Student: The target is a putative anti-sigma regulatory factor, a serine/threonine protein kinase from Desulfococcus.

Target sequence: MGRHQTGFQLRNDLSELETLRTELERFKVKADIPEKTLLEINLILDELFTNIVSCGYRDGEEHWVKITLCRERDVLTLCVRDDGVPFNPTELPEPDRCCPMEERRIGGMGILLIRRLTDEMTYHRTDTDNVVTLRKNLPQPIRT

Starting binder: NFFFDYIYLQLLKQLLLILLNSSNTEAMKKAYDMYRKVKVRLIRKRFRSRKKKSEEEIFEIIEE

Predicted complex (target, then binder):
Amino acid sequence: MGRHQTGFQLRNDLSELETLRTELERFKVKADIPEKTLLEINLILDELFTNIVSCGYRDGEEHWVKITLCRERDVLTLCVRDDGVPFNPTELPEPDRCCPMEERRIGGMGILLIRRLTDEMTYHRTDTDNVVTLRKNLPQPIRT
Amino acid sequence: NFFFDYIYLQLLKQLLLILLNSSNTEAMKKAYDMYRKVKVRLIRKRFRSRKKKSEEEIFEIIEE
């Protein structure tokens, strides 16, 4: 398989989790992603997206989260970009100071889960956007 | 309630971590679906709580 890429946008609303599932299923077929790998990717992106929706915006306005997936050979690269408040998921969680502890940690699996499921996670902030990049090696089929 | 759902979410997280090391994809999918439902329910409860607090703060400002 060569190089396969897709990109899409999700509104900052929890109803978009179904759109995310649908887009991932399309990418699975296009890029020949194993079923278990797709479940892991869905879990990773659900965690990142729900944290952005839950914590990233206070203005009540419509915002968009941009997601790119690319498979090249056996390496999968995911990129998640949002225009919310600065938040680096690779560091210790910085809960919203205004929120009760239980609300701060609803996403709970956070960085520990994502680090277990990926081979690399990097973060940078532009003037306006958080950008998270993840790399995941795909399992090799056993031959012989 | 909030506390029960929060504890339930933590238990589902531990189950998922165990299942990620297994070959049982069907069990993993079932656990993930429940985790997702509970997490969405908790986040929606957070939004309702934040909206109620904001409305109380506005009411206090108006009375001044």

Tutor: All structures and binding effects here are model predictions, so experiments might show otherwise.

Student: The first design changes the binder with Y6D in helix 1 and I43Q in helix 2. Y6 rests on target R105, and I43 on target L14 and T50. Does it match, exceed or fall short of the start?

Tutor: It is predicted to fall short, with no reliable placement on the target. Both changes make a contact more polar, which may cost hydrophobic packing. The start remains the template.

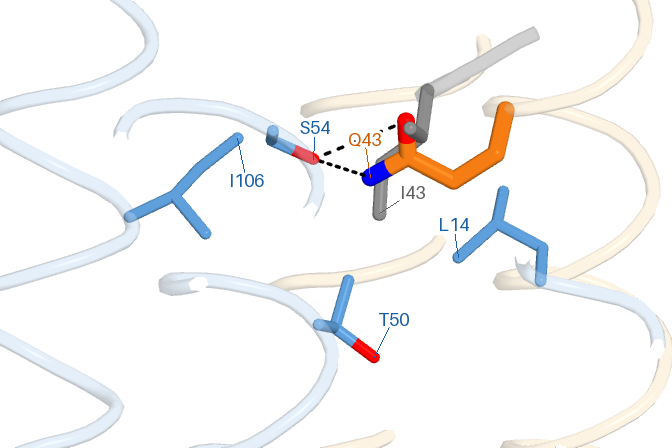
I43Q near target L14, T50, S54 and I106, with the old side chain gray, the new one orange and target residues blue. The close-ups each come from a single predicted structure, whose polar contacts are dashed; the text goes by what most predictions agree on, which may be fewer bonds.

Student: What do L9F and V40A do? L9 meets target I106, while V40, in helix 2, grazes target L14 and L17.

Tutor: They weaken predicted binding, and again the binder's position is uncertain. Phenylalanine may crowd its site, or alanine may leave a gap.

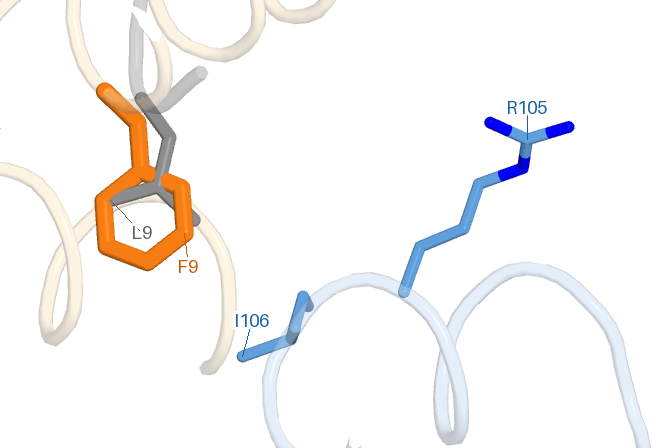
L9F beside target R105 and I106.

Student: In helix 2, Y32 hydrogen-bonds to target N42 and D46 and touches L43, while F47 lies against target V53 and S54. Is Y32F with F47H predicted to bind more strongly?

Tutor: Yes, it appears to, and becomes the template. F32 lies against target N42, L43 and D46, so the hydroxyl seems dispensable. H47 only brushes its predecessor's partners. The contacts don't reveal which change helps.

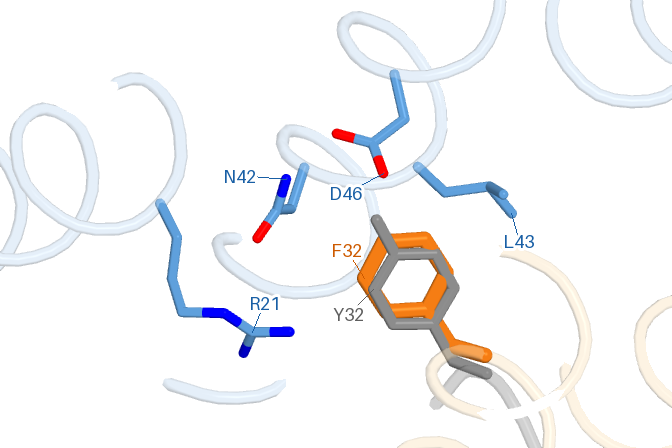
Y32F among target R21, N42, L43 and D46.

Student: True or false: Y6M with L11S would outperform the template. Y6 now touches target R104 and R105, while L11 has no lasting partner.

Tutor: False, they tie in the predictions, so the template stays. M6 reaches target R105 and I106, and S11 makes no lasting contact. A flexible hydrophobic chain apparently can replace the ring.

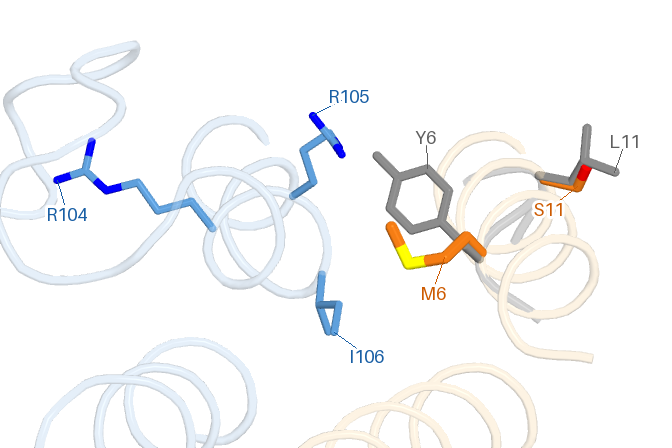
Y6M and L11S, shown with target R104, R105 and I106.

Student: How does Y35I with V40F compare? In helix 2, Y35 touches target L43 and hydrogen-bonds to E47, and V40 meets target L14.

Tutor: It falls far short in predicted binding. I35 loses its target contacts, F40 still meets target L14, and binder S22 loses its backbone hydrogen bond to target K36. Isoleucine may lack the reach, or the added ring may shift the helix.

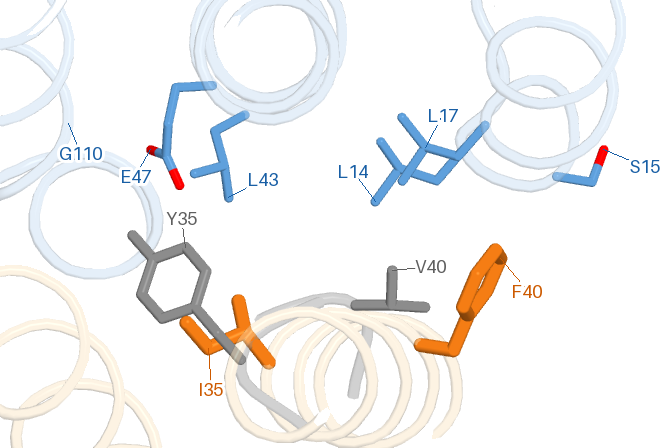
Y35I and V40F with target L14, S15, L17, L43, E47 and G110.

Student: What about V40M with R44Y? V40 touches target L14, and R44, a turn along, skims target L14 and S15.

Tutor: Predicted binding weakens sharply. Neither new residue holds a contact, and binder L42 and R46 lose their hold on target I106 and E103. Smaller and larger replacements for V40 have all accompanied losses, suggesting valine fits well, though none comes alone.

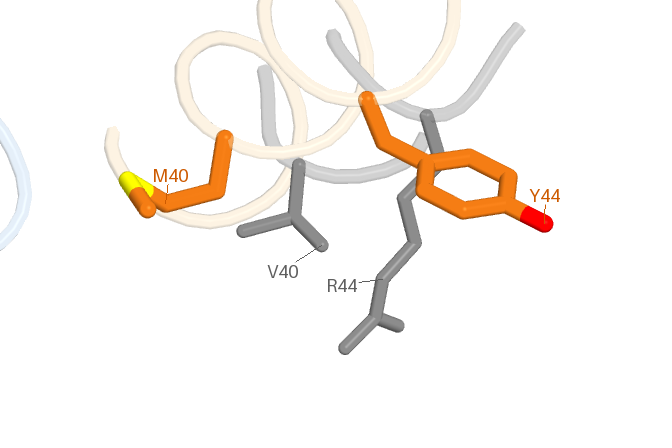
V40M and R44Y, with the old binder overlaid on the new pose and no target residue near enough to draw.

Student: L20, late in helix 1, touches target L117 and hydrogen-bonds through the backbone to K36. In helix 2, K39 forms a salt bridge with target E47 and contacts T50 and I106. Is L20F with K39S expected to bind more strongly?

Tutor: No, it appears weaker. F20 adds contacts with target L39, E40 and L43, but S39 holds nothing. Losing lysine's reach and charge is a plausible cause, although the ring could also fit poorly.

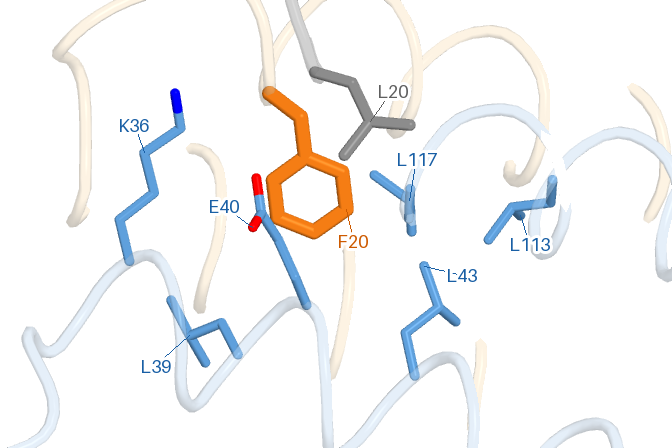
L20F among target K36, L39, E40, L43, L113 and L117.

Student: True or false: L20I with R46S would outperform the template. L20 sits by target K36 and L117, while R46, in helix 2, pairs with target E103 and touches I106.

Tutor: True, it is predicted to, and both changes carry forward. I20 keeps the backbone bond and meets target R116 as well as L117. S46 hydrogen-bonds to target E103, and binder K39 gains a hydrogen bond to target N51. The more compact side chains may let the helices settle better.

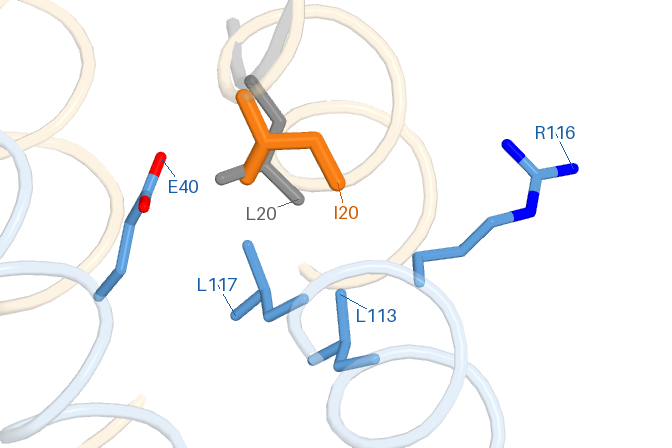
L20I near target E40, L113, R116 and L117.

Student: Y6 rests on target R105, and F32 on target N42, L43 and D46. Where does Y6M with F32K stand against the new template?

Tutor: It retains predicted binding, and the template stays. M6 spreads across target R105, I106 and M109. K32 still touches target N42 and L43, perhaps because its carbon chain substitutes for the ring. Binder R36 loses its salt bridge to target D46 without an evident net cost.

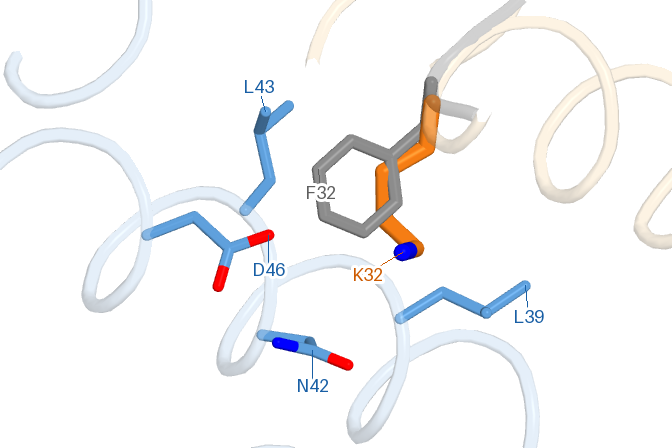
F32K beside target L39, N42, L43 and D46.

Student: What do S22E and R50D do? S22, in the loop, makes a backbone hydrogen bond to target K36. R50, in helix 2, pairs with target E103 but sits against the like-charged R58.

Tutor: They greatly weaken predicted binding. Neither acid finds a stable partner, and binder L16 and I20 lose contact with target L113 and R116. Aspartate may be repelled by target E103, or glutamate may disturb the loop.

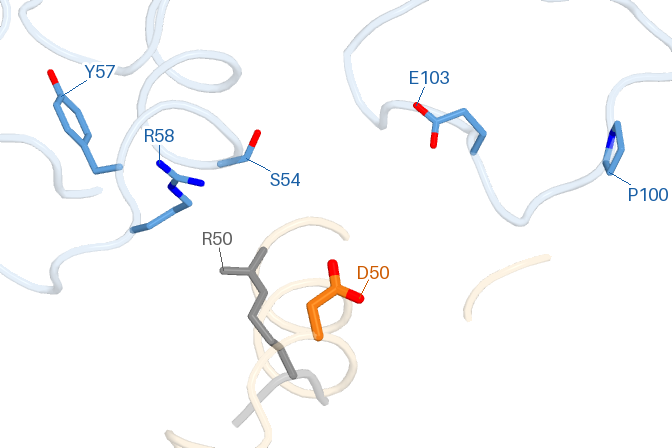
R50D with target S54, Y57, R58, P100 and E103.

Student: K13, in helix 1, lies across target M109, L112 and L113. K29, in helix 2, touches target L39. Is K13G with K29R predicted to bind more strongly?

Tutor: Yes, it appears stronger and becomes the template. R29 keeps its contact and adds a salt bridge to target E35. G13 hardly meets the target, while binder Q14 gains contact with target M109. Glycine usually destabilizes helices, so any benefit from it may lie in clearing a charge off a hydrophobic patch.

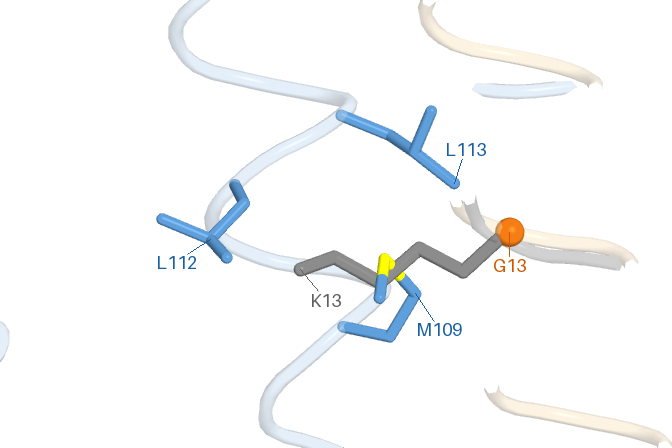
K13G facing target M109, L112 and L113.

Student: True or false: I20W with L42I would outperform it. I20 contacts target K36, R116 and L117, and L42, in helix 2, touches target I106.

Tutor: False, it is expected to underperform. W20 reaches target L39 and L43 and hydrogen-bonds to E40, but I42 loses its contact, and binder S22 and T25 let go of target K36. As with phenylalanine, a ring at position 20 adds contacts in a weaker design, possibly by displacing its neighbors.

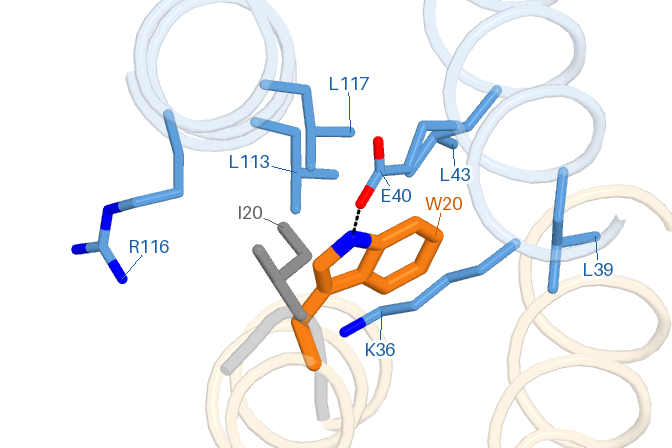
I20W among target K36, L39, E40, L43, L113, R116 and L117.

Student: On either side of the loop, N21 grazes target K36 and R116, and T25 touches target K36. How does N21D with T25Q compare?

Tutor: Predicted binding is level, so neither change is kept. D21 forms a salt bridge with target R116, and Q25 maintains the old contact. Binder Q14 and M28 lose contacts with target M109 and E40, perhaps offsetting the new pairing.

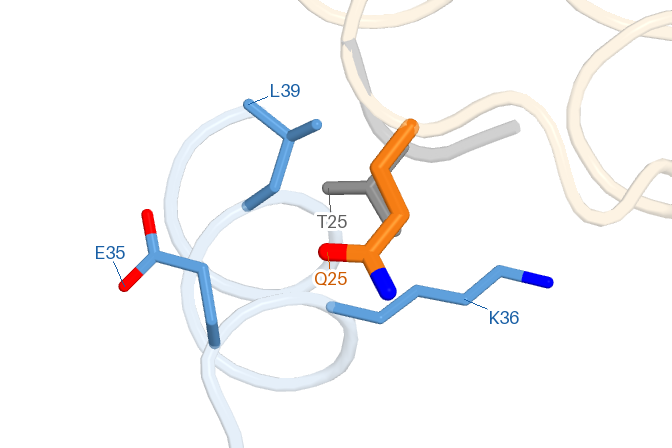
T25Q near target E35, K36 and L39.

Student: What do Y6M and H47M do together? Y6 touches target R105, and H47 now lies against target S54, hydrogen-bonding to its backbone.

Tutor: Nothing notable; predicted binding holds steady. M6 again meets target R105 and I106, while M47 only brushes target V53 and S54. Histidine's hydrogen bond seems to contribute little.

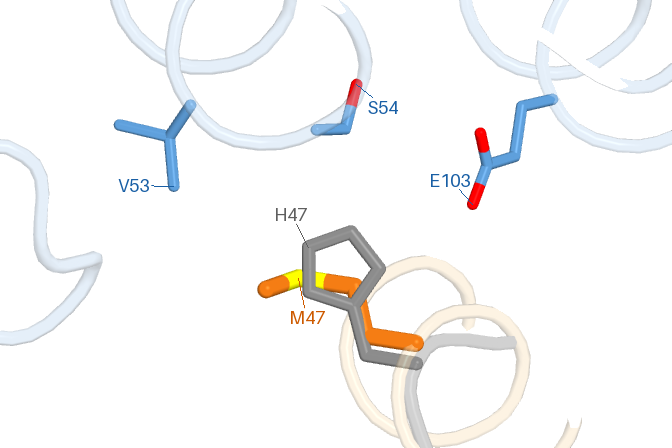
H47M beside target V53, S54 and E103.

Student: F2, near the binder's N-terminus, skims target E102 and I106, and H47 bonds to target S54. Is F2N with H47Q predicted to bind more strongly?

Tutor: No, it appears comparable, and the template stays. N2 grazes target E102, and Q47 grazes target L14 and V53. Both positions probably tolerate these changes because they lie at the interface's edge.

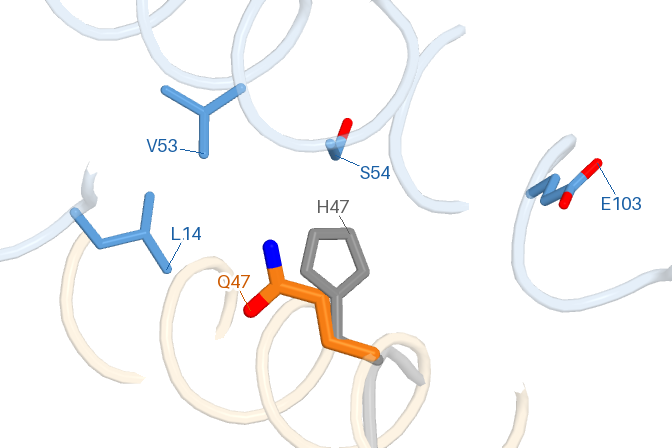
H47Q with target L14, V53, S54 and E103.

Student: True or false: R36H with L42F would outperform the template. In helix 2, R36 touches target L17 and pairs with D46, while L42 meets target I106.

Tutor: False, it is predicted to underperform badly. H36 swaps the salt bridge for a hydrogen bond, F42 reaches target E102, E103 and I106, and binder K39 loses contacts with target T50 and N51. The bridge also vanished in the F32K tie, so I suspect leucine's shape matters at 42, where isoleucine likewise accompanied a loss.

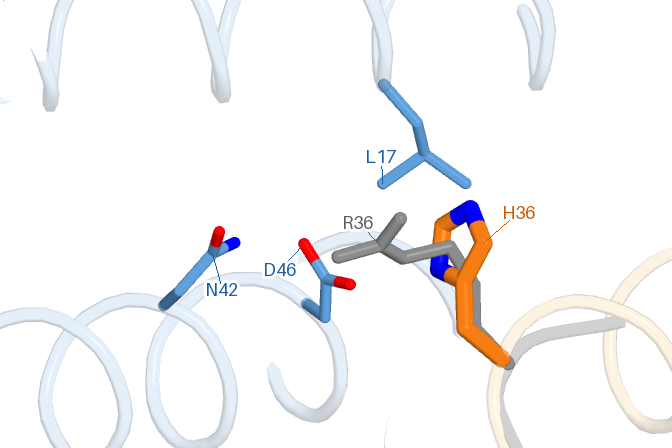
R36H near target L17, N42 and D46.

Student: Binder L17, in helix 1, touches target L113 and R116. F32 covers target L39, N42, L43 and D46. Where does L17F with F32V stand?

Tutor: It matches the template's predicted binding without replacing it. F17 extends to target M109 and L112, V32 keeps only target L43, and binder Y35 loses its hydrogen bond to target E47. Gains and losses may cancel.

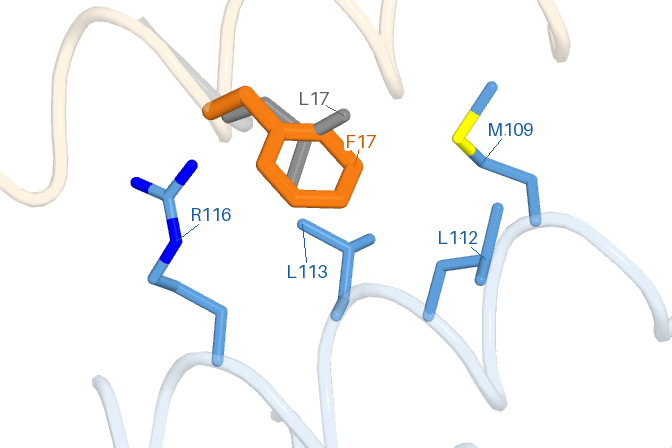
L17F against target M109, L112, L113 and R116.

Student: What do Q10F and M28E do? Q10, in helix 1, brushes target R105 and M109, and M28, in helix 2, lies against target L39 and E40.

Tutor: They weaken predicted binding. F10 settles on target M109. E28 pairs with target K36 but sits near the like-charged E40, and binder S22 loses its bond to target K36. Repulsion and a disturbed loop may outweigh the salt bridge.

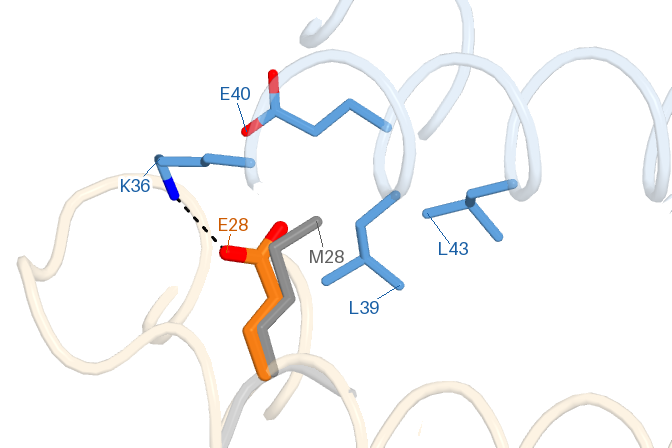
M28E among target K36, L39, E40 and L43.

Student: Which design is best overall?

Tutor: The one carrying K13G, L20I, K29R, Y32F, R46S and F47H. It is predicted to bind far better than the start, with a confidently modelled interface.

Its sequence: NFFFDYIYLQLLGQLLLILINSSNTEAMRKAFDMYRKVKVRLIRKSHRSRKKKSEEEIFEIIEE

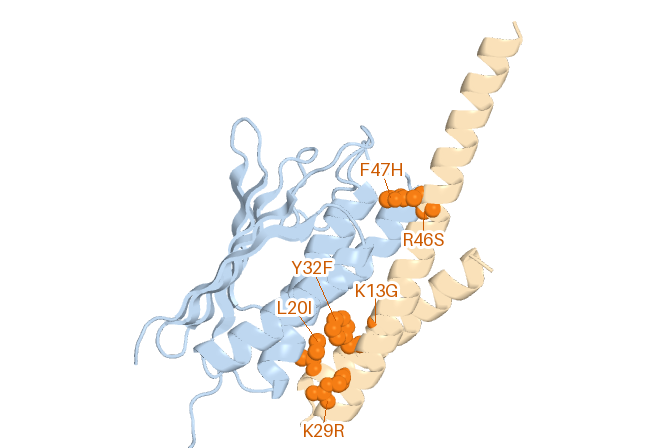
The final complex, with the target pale blue, the binder pale orange and side chains that differ from the start as orange spheres.

Student: What does this target want from a binder?

Tutor: Changes come in pairs, so individual roles are inferred. The predictions favor hydrophobic side chains at binder positions 16, 17 and 20 against target L113, R116 and L117, with isoleucine at 20 and little bulk at 13. Along helix 2, they favor methionine at 28 against target L39, tyrosine's reach at 35, and aliphatic V40, L42 and I43 near target L14, I106 and T50. Long, positive side chains at binder 29, 36 and 39 complement target E35, D46 and E47, and the loop's backbone bond to target K36 appears worth preserving.

Binder positions 2, 11, 32 and 47 look tolerant, and 6 accepts methionine. The predictions argue against rings at 20, reshaping 40 or 42, shortening 35 or 39, and acids at 6, 22, 28 or 50.